# Substitutions in an antibody Fv directed at a Sphaerotilaceae N-acetyltransferase

The antibody Fv covers a surface of a Sphaerotilaceae N-acetyltransferase where strands meet a short loop and a helix, presenting hydrophobic side chains flanked by arginines. All structures and effects on binding described here are model predictions, with no experiment behind them.

Target sequence: MNPPVQHNPDQNRFECSLQGALALCQYRRRDGGVDFVHTEVPEALSGQGVAAAMVRQALEWARSEGLSVRPLCSYVASYMRRHPETQDLLERGA

Starting design: VH: QVQLVQSGAEVKKPGSSVKVSCKASGGTLSGYGFSWVRQAPGQGLEWMGGIDPVDGEINYAQKFQGRVTITADESTSTAYMELSSLRSEDTAVYYCARGFSLYYSGNGMAVWGQGTMVTVSS VL: QSVLTQPPSVSGAPGQRVTISCTGGNSNSRGVLVFHWYQQLPGAAPKLLIYGIDERPSGVPDRFSGSQSGTSASLAITGLQADDEADYYCQSEDVIAGLGFFGGGTQLTVL

Predicted structure:
Amino acid sequence: MNPPVQHNPDQNRFECSLQGALALCQYRRRDGGVDFVHTEVPEALSGQGVAAAMVRQALEWARSEGLSVRPLCSYVASYMRRHPETQDLLERGA
Amino acid sequence: QVQLVQSGAEVKKPGSSVKVSCKASGGTLSGYGFSWVRQAPGQGLEWMGGIDPVDGEINYAQKFQGRVTITADESTSTAYMELSSLRSEDTAVYYCARGFSLYYSGNGMAVWGQGTMVTVSS
Amino acid sequence: QSVLTQPPSVSGAPGQRVTISCTGGNSNSRGVLVFHWYQQLPGAAPKLLIYGIDERPSGVPDRFSGSQSGTSASLAITGLQADDEADYYCQSEDVIAGLGFFGGGTQLTVL
Repeated sequence: MNPPVQHNPDQNRFECSLQGALALCQYRRRDGGVDFVHTEVPEALSGQGVAAAMVRQALEWARSEGLSVRPLCSYVASYMRRHPETQDLLERGA
Repeated sequence: QVQLVQSGAEVKKPGSSVKVSCKASGGTLSGYGFSWVRQAPGQGLEWMGGIDPVDGEINYAQKFQGRVTITADESTSTAYMELSSLRSEDTAVYYCARGFSLYYSGNGMAVWGQGTMVTVSS
Repeated sequence: QSVLTQPPSVSGAPGQRVTISCTGGNSNSRGVLVFHWYQQLPGAAPKLLIYGIDERPSGVPDRFSGSQSGTSASLAITGLQADDEADYYCQSEDVIAGLGFFGGGTQLTVL
């Protein structure tokens, strides 16, 4: 089952509304880059693959926009660690 | 709302081991990162190791590799840290700490246990 | 392995602004560093004060703020109060490697 992920650019987030609850993956744009700052999945939605679906689509979007990524929340960082094909998006430090 | 409750103080002899427990009241271990941090008297904080919130992988600081074992029991929502081959330099308060939400907070350790004093003396 | 340097002590008068620096984070080829800040009052467990670049947990007043640039981070405290007298620790994290190291700590004294 594929969670229904939507991109809400007005609120700088990817989100999933399901079963009356809202999950989100919040970002912050920078010139040429994007920071993923917070991922939240309500307990009612846990265990349904919602976070992975939101992050997958967020990283696909970042790639399509030519954005470098700073994964400042631990879920996005862990996702990228476990999916090496996404690591070329990482913004090099200083 | 969530509370981390640690086991009580211990006095140990050099060469023995200690196992400290950390129970997460009102939740599970899965989806949360846990860390163990110690502080010797009058000294700073020292990260010992932790459990990754997403895949449950356990990582240790290099200084403790081979002496520390971190485990978790999801049925009781309790994490454990065992430190072996104790020396007087291991006298410290040992803390457990947990992230904000179901995801490991690479953004910080939001909830701390009360600490467990471990004293190593003959 | 990264070495985080904090000043051992800072001081300020009530109402003033102080900053605490944290320098020397990991610069490996794949690492993105984030810095967290903790306050430790005497006899207490540490408390999270700032996480990520500049986020405050609920209940932390906005007179505490964080910033970072490259491998350096700074904690600013404005409107200094006697109750701010504590030890402050930075922690860096390589978001890919998952390791977290603390700075040596900074003792803040309020006149």

Numbering runs sequentially along each chain. Binder residues are marked heavy or light, and all others belong to the target. Initially, heavy D52 and D55 form salt bridges with target R81, and light D54 and E55 with target R28. Heavy CDR3 hydrogen-bonds to S74, while aliphatic light-chain residues cover R70, P71, L72 and L90. Each step modifies the working design, the best one so far.

## Step 1: heavy V54T/Y103R, light I53W

Heavy V54T/Y103R with light I53W ranks far worse than the start. The original residues contact Y75, S78, the T39–V41 stretch and L72, but the variant cannot be placed reliably, so the responsible substitution is unknown.

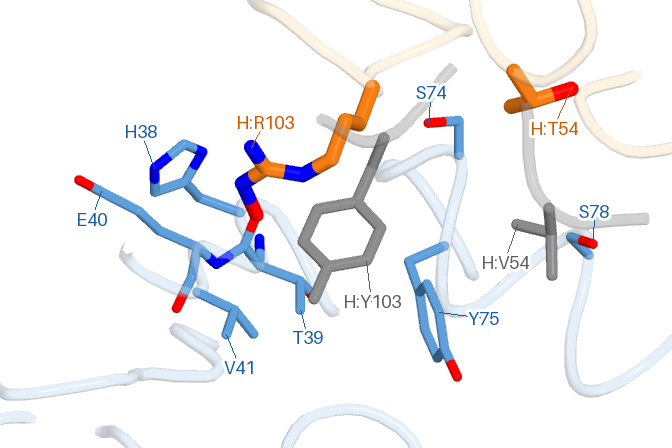
Heavy Y103R and V54T near target H38–V41, Y75 and S78, with old side chains gray, new ones orange and target residues blue. Only one of the repeated predictions is pictured each time, with dashes for its possible hydrogen bonds; the description keeps to bonds found in a majority of the models.

## Step 2: heavy A110D, light I53F/G98L

The ranking is essentially unchanged by heavy A110D with light I53F/G98L. Light F53 reaches R70 as well as L72, and light L98 lies against R81, but light I96 loses its backbone hydrogen bond to R81. Heavy position 110 makes no lasting contact either way.

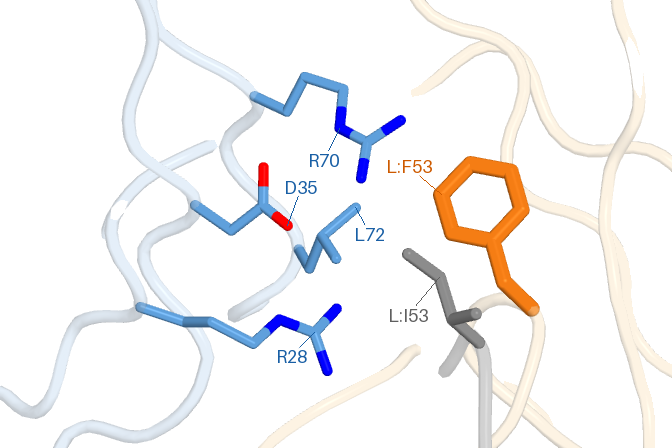
Light I53F with target R28, D35, R70 and L72.

## Step 3: light S27Y/R30N

Light S27Y/R30N ranks about level with the start. Both positions appear peripheral: light 27 does not engage the target as serine or tyrosine, and light N30 only grazes L90 and R92, much as the arginine grazes L90.

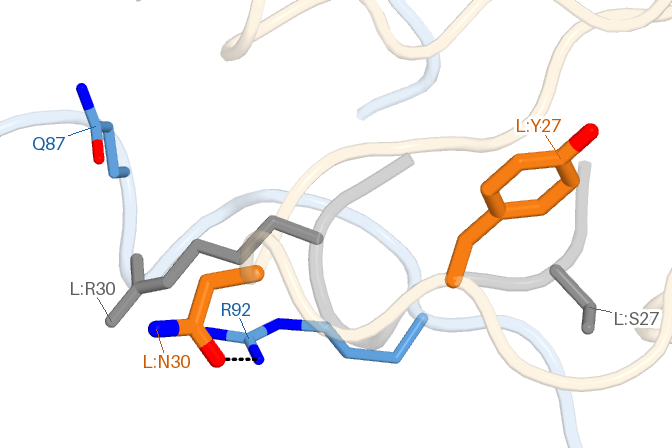
Light R30N and S27Y with target Q87 and R92.

## Step 4: heavy A110D, light I53F

Heavy A110D with light I53F also ranks about the same. The phenylalanine again spans R70 and L72, heavy N107 gains a hydrogen bond to S74, and light V32 reaches L90, all without evident benefit. Comparison with step 2 indicates that light G98L is roughly neutral.

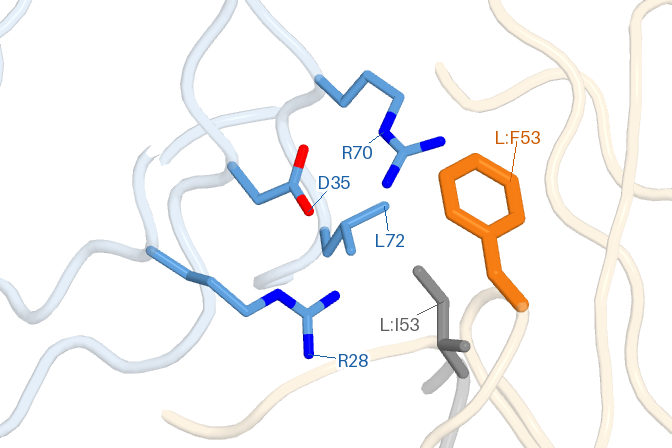
Light I53F beside target R28, D35, R70 and L72.

## Step 5: heavy N107D, light V34M/D54A

With heavy N107D and light V34M/D54A, the design ranks far worse. Alanine cannot replace the salt bridge from light D54 to R28, whereas the other two original residues only brush S74 and L72. The lost charge is a plausible cause, but there is no dependable structure to check.

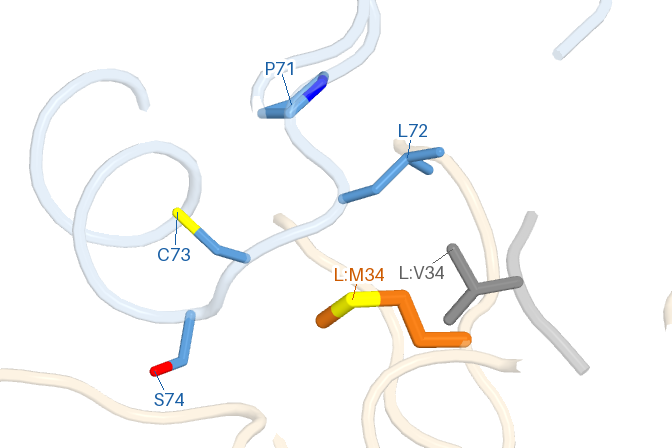
Light V34M with target P71–S74.

## Step 6: light S29A/V34Y/I53S

Light S29A/V34Y/I53S ranks worse, leaving the start as the working design. The variant's placement is uncertain. Serine may give up the hydrophobic contact of light I53 with L72, and tyrosine at light 34 may crowd the same leucine.

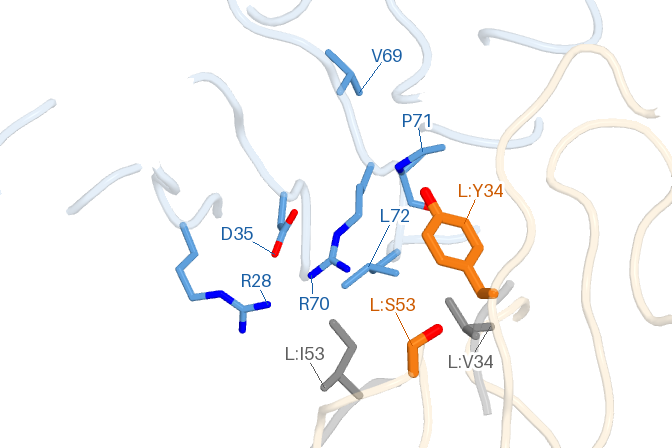
Light V34Y and I53S with target R28, D35 and V69–L72.

## Step 7: heavy S105R, light G98Q

Heavy S105R with light G98Q ranks better and becomes the working design. Heavy position 105 goes from a marginal contact with S74 to a hydrogen bond through its backbone. Light Q98 lays a side chain against R81 where glycine offers none, and the backbone bond to R81 shifts from light I96 to light V95. Either substitution could account for the gain.

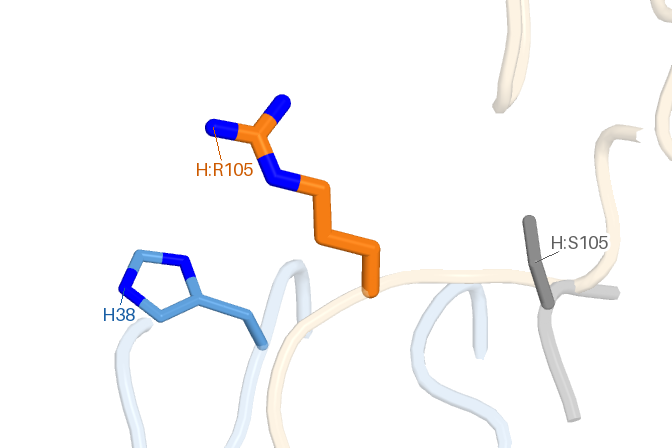
Heavy S105R near target H38, with the old binder overlaid on the new pose.

## Step 8: heavy L102M/Y104I

Heavy L102M/Y104I ties approximately with the working design and is not kept. Glancing contacts give way to main-chain hydrogen bonds, from heavy M102 to Y75 and heavy I104 to S74. Heavy R105 gains contact with L72 while light V34 loses it, so gains and losses may cancel.

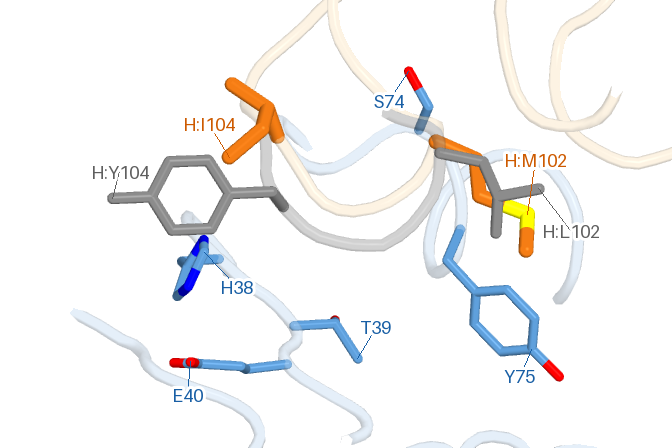
Heavy Y104I and L102M with target H38–E40, S74 and Y75.

## Step 9: heavy L102A/R105H, light V34L

Combining heavy L102A/R105H with light V34L ranks worse. Heavy H105 rests on V37 without the arginine's backbone bond to S74, while light L34 still meets L72. Heavy A102 and Y104 gain main-chain bonds to target Y75 and S74, respectively, so the contacts do not clearly explain the decline.

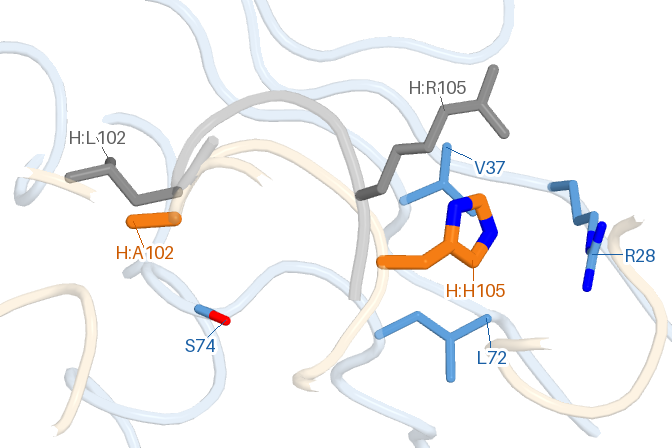
Heavy R105H and L102A with target R28, V37, L72 and S74, the old binder overlaid on the new pose.

## Step 10: heavy Y103D, light I53T

The variant carrying heavy Y103D and light I53T ranks worse. Heavy D103 settles against H38, where tyrosine only skims the strand. On the light chain, however, positions 53 and 34 both release target L72, and the bridge from light D54 to R28 disappears. As in step 6, a small polar residue at light 53 seems poorly suited to the leucine.

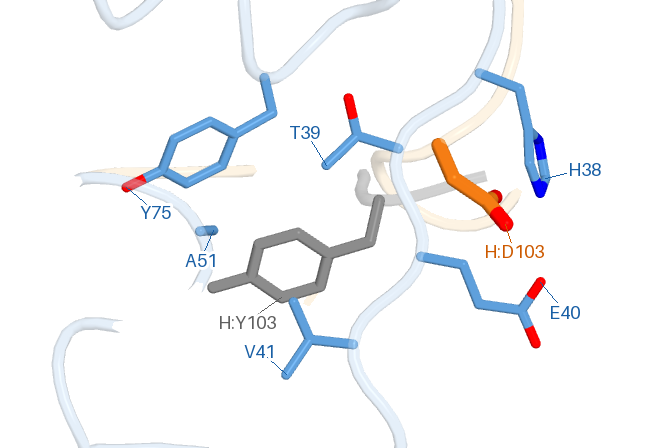
Heavy Y103D with target H38–V41, A51 and Y75.

## Step 11: heavy P53Y, light I96Y

Heavy P53Y with light I96Y ranks far worse. Light Y96 keeps the isoleucine's contacts with R81 and L90 and adds A77, M80 and a hydrogen bond to Q87. Heavy Y53 finds no stable partner, heavy V54 leaves S78, and light V95 leaves P71. Replacing proline may distort heavy CDR2, or the new rings may displace their neighbors.

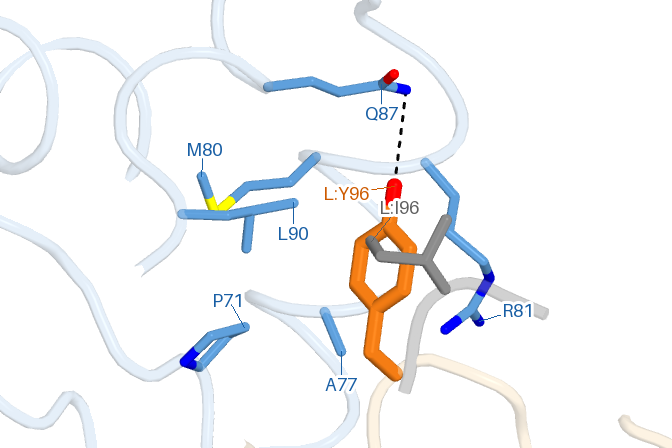
Light I96Y among target P71, A77, M80, R81, Q87 and L90.

## Step 12: heavy L102D, light D54P

A worse ranking follows heavy L102D with light D54P. Proline removes the salt bridge to R28, light I53 loses L72, and heavy D102 merely brushes H38 instead of C73–Y75. Together with steps 5 and 10, this suggests that the R28 bridge matters.

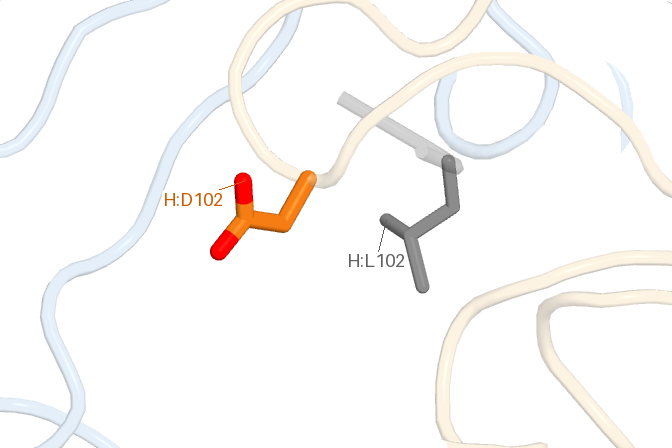
Heavy L102D with the old binder overlaid on the new pose and no target residue near enough to draw.

## Step 13: heavy V54A/L102A/Y103S

Heavy V54A/L102A/Y103S ranks better and is carried forward. In place of loose contacts, heavy A102 pairs with the backbone of S74 and Y75, and heavy S103 hydrogen-bonds to H38 and the T39 backbone. Heavy A54 keeps S74 but gives up Y75 and S78, while heavy D55 regains its bridge to R81.

Smaller side chains probably let the loop approach closely enough for main-chain pairing. Heavy L102A also occurs in the worse-ranked step 9, so it does not ensure a gain.

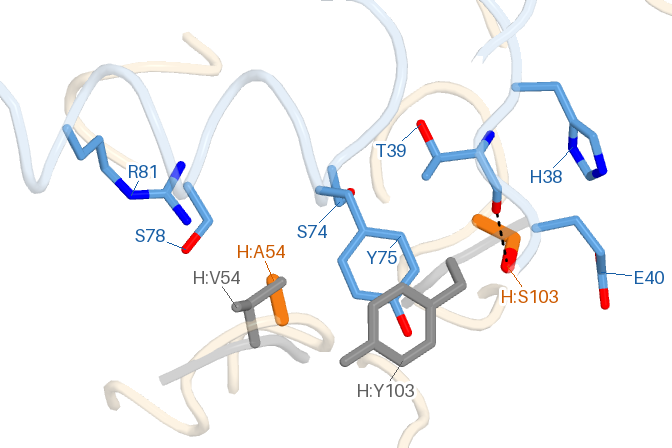
Heavy Y103S and V54A with target H38–E40, S74, Y75, S78 and R81.

## Step 14: light G31K/V34I/D94E

Adding light G31K/V34I/D94E ranks better, and the working design takes all three. Light I34 retains the valine's contact with L72, light K31 grazes E91 and G93, and light E94 has no consistent partner. The benefit may be indirect, since light R30 now lies against D88 and R92 and hydrogen-bonds to the D88 backbone.

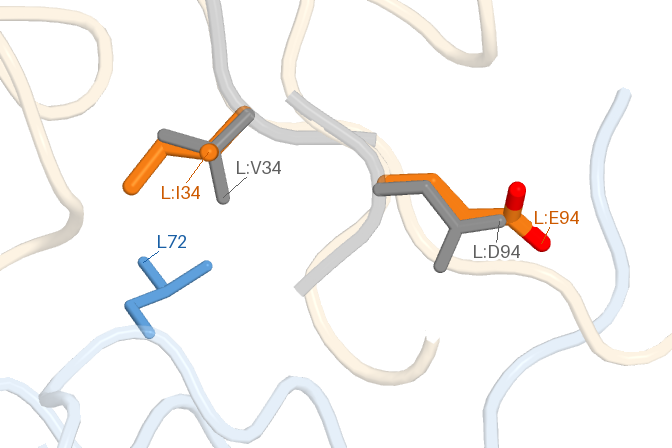
Light V34I and D94E with target L72.

## Step 15: heavy T28S/A54V/Y104W

Heavy T28S/A54V/Y104W ranks far worse. Tryptophan preserves the tyrosine's contacts with H38 and S74, valine recovers Y75 and S78, and heavy position 28 stays off the interface. However, heavy D55 loses its R81 bridge, heavy A102 its packing against S74, and heavy S103 a bond to the T39 backbone. Added bulk may disturb the close fit.

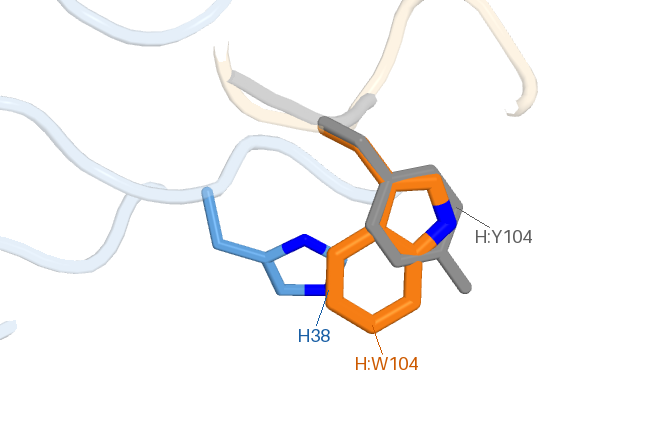
Heavy Y104W beside target H38.

## Step 16: heavy S103P/Y104W

The pair heavy S103P/Y104W likewise ranks far worse. Proline has neither an amide hydrogen nor a hydroxyl, and it loses the serine's hydrogen bonds to T39. Heavy W104 keeps the tyrosine's partners, but heavy A102 no longer sits against S74 and Y75.

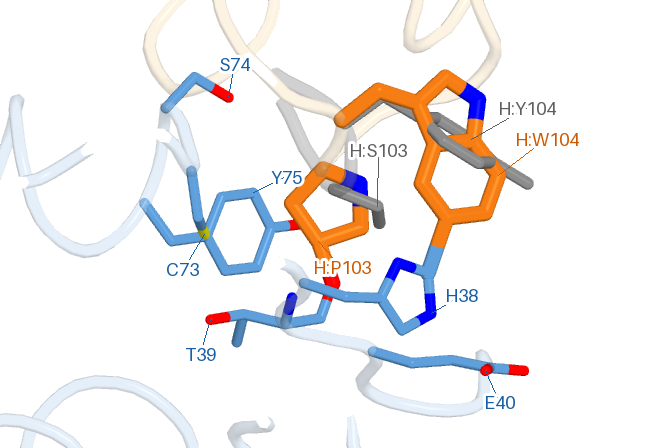
Heavy S103P and Y104W with target H38–E40 and C73–Y75.

## Step 17: heavy F34L/A54V/Y104W

With heavy F34L/A54V/Y104W, the ranking is far worse. Heavy position 34 lies outside the interface. Valine and tryptophan add contacts, yet heavy D55 loses R81 and heavy A102 loses its packing. Heavy Y104W is common to steps 15–17, making it the leading suspect, although it is never tested alone.

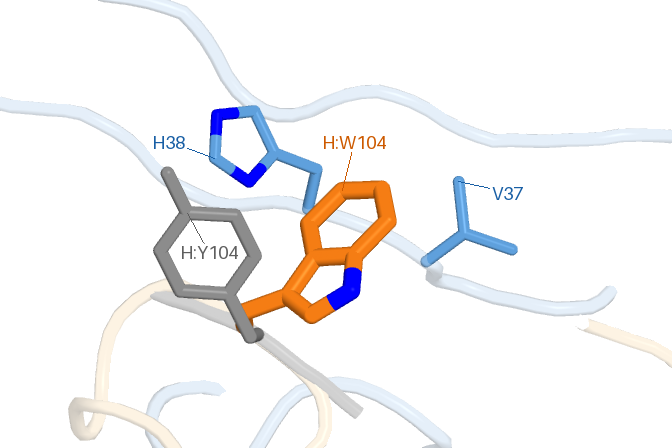
Heavy Y104W with target V37 and H38.

## Step 18: heavy D55Y/S103T, light I34N

Heavy D55Y/S103T with light I34N ranks far worse. Heavy Y55 trades the R81 salt bridge for contact with S78, Y79 and R82. Heavy T103 touches T39 without hydrogen-bonding to it, and heavy A102 detaches from S74. Light N34 keeps L72 and adds a bond to its backbone, so the heavy-chain losses seem the likelier cause.

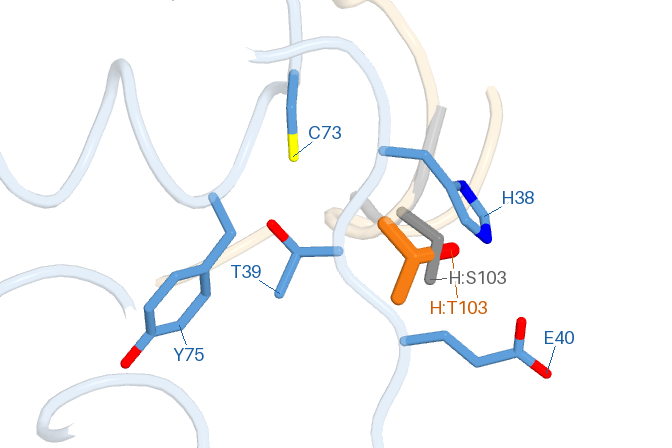
Heavy S103T with target H38–E40, C73 and Y75.

## The resulting design

The best design is that of step 14, carrying heavy V54A/L102A/Y103S/S105R and light G31K/V34I/D94E/G98Q. It ranks far better than the start, and its interface is predicted with confidence.

Final design: VH: QVQLVQSGAEVKKPGSSVKVSCKASGGTLSGYGFSWVRQAPGQGLEWMGGIDPADGEINYAQKFQGRVTITADESTSTAYMELSSLRSEDTAVYYCARGFSASYRGNGMAVWGQGTMVTVSS VL: QSVLTQPPSVSGAPGQRVTISCTGGNSNSRKVLIFHWYQQLPGAAPKLLIYGIDERPSGVPDRFSGSQSGTSASLAITGLQADDEADYYCQSEEVIAQLGFFGGGTQLTVL

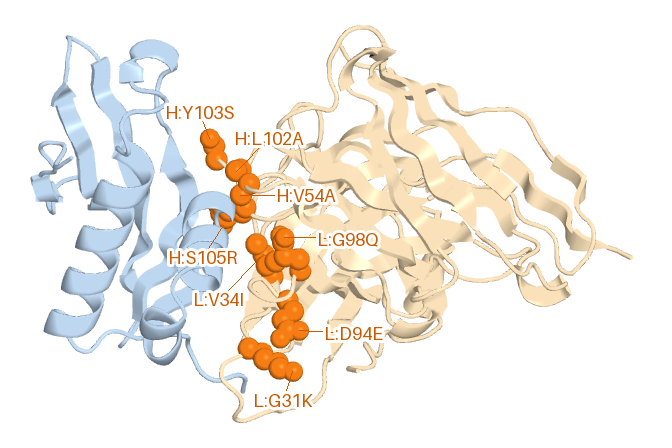
The whole complex, with the target pale blue, the binder pale orange and side chains that differ from the start as orange spheres.

## What the predictions favor

Because substitutions come in groups, preferences at single positions are inferences. The predictions favor a heavy CDR3 whose main chain, from 102 to 106, hydrogen-bonds to target H38, T39, L72, S74 and Y75. This fit goes with small residues, alanine at heavy 54 and 102 and serine at heavy 103, alongside heavy Y104 against H38 and heavy R105 across V37 and L72.

Around this center, acidic side chains suit the target's arginines: heavy D52 and D55 for target R81, and light D54 for R28. Light Q98 adds a hydrogen bond to R81. Hydrophobic residues at light 32, 34, 53, 95 and 96 cover R70–L72 and L90, while light R30 engages the backbone of D88 and L90.

The predictions disfavor designs that remove the acid at heavy 55 or light 54, make light 53 small and polar, or place tryptophan at heavy 104, proline or threonine at heavy 103, or tyrosines at both heavy 53 and light 96. Extra contacts from larger side chains do not appear to compensate for lost backbone pairing or salt bridges.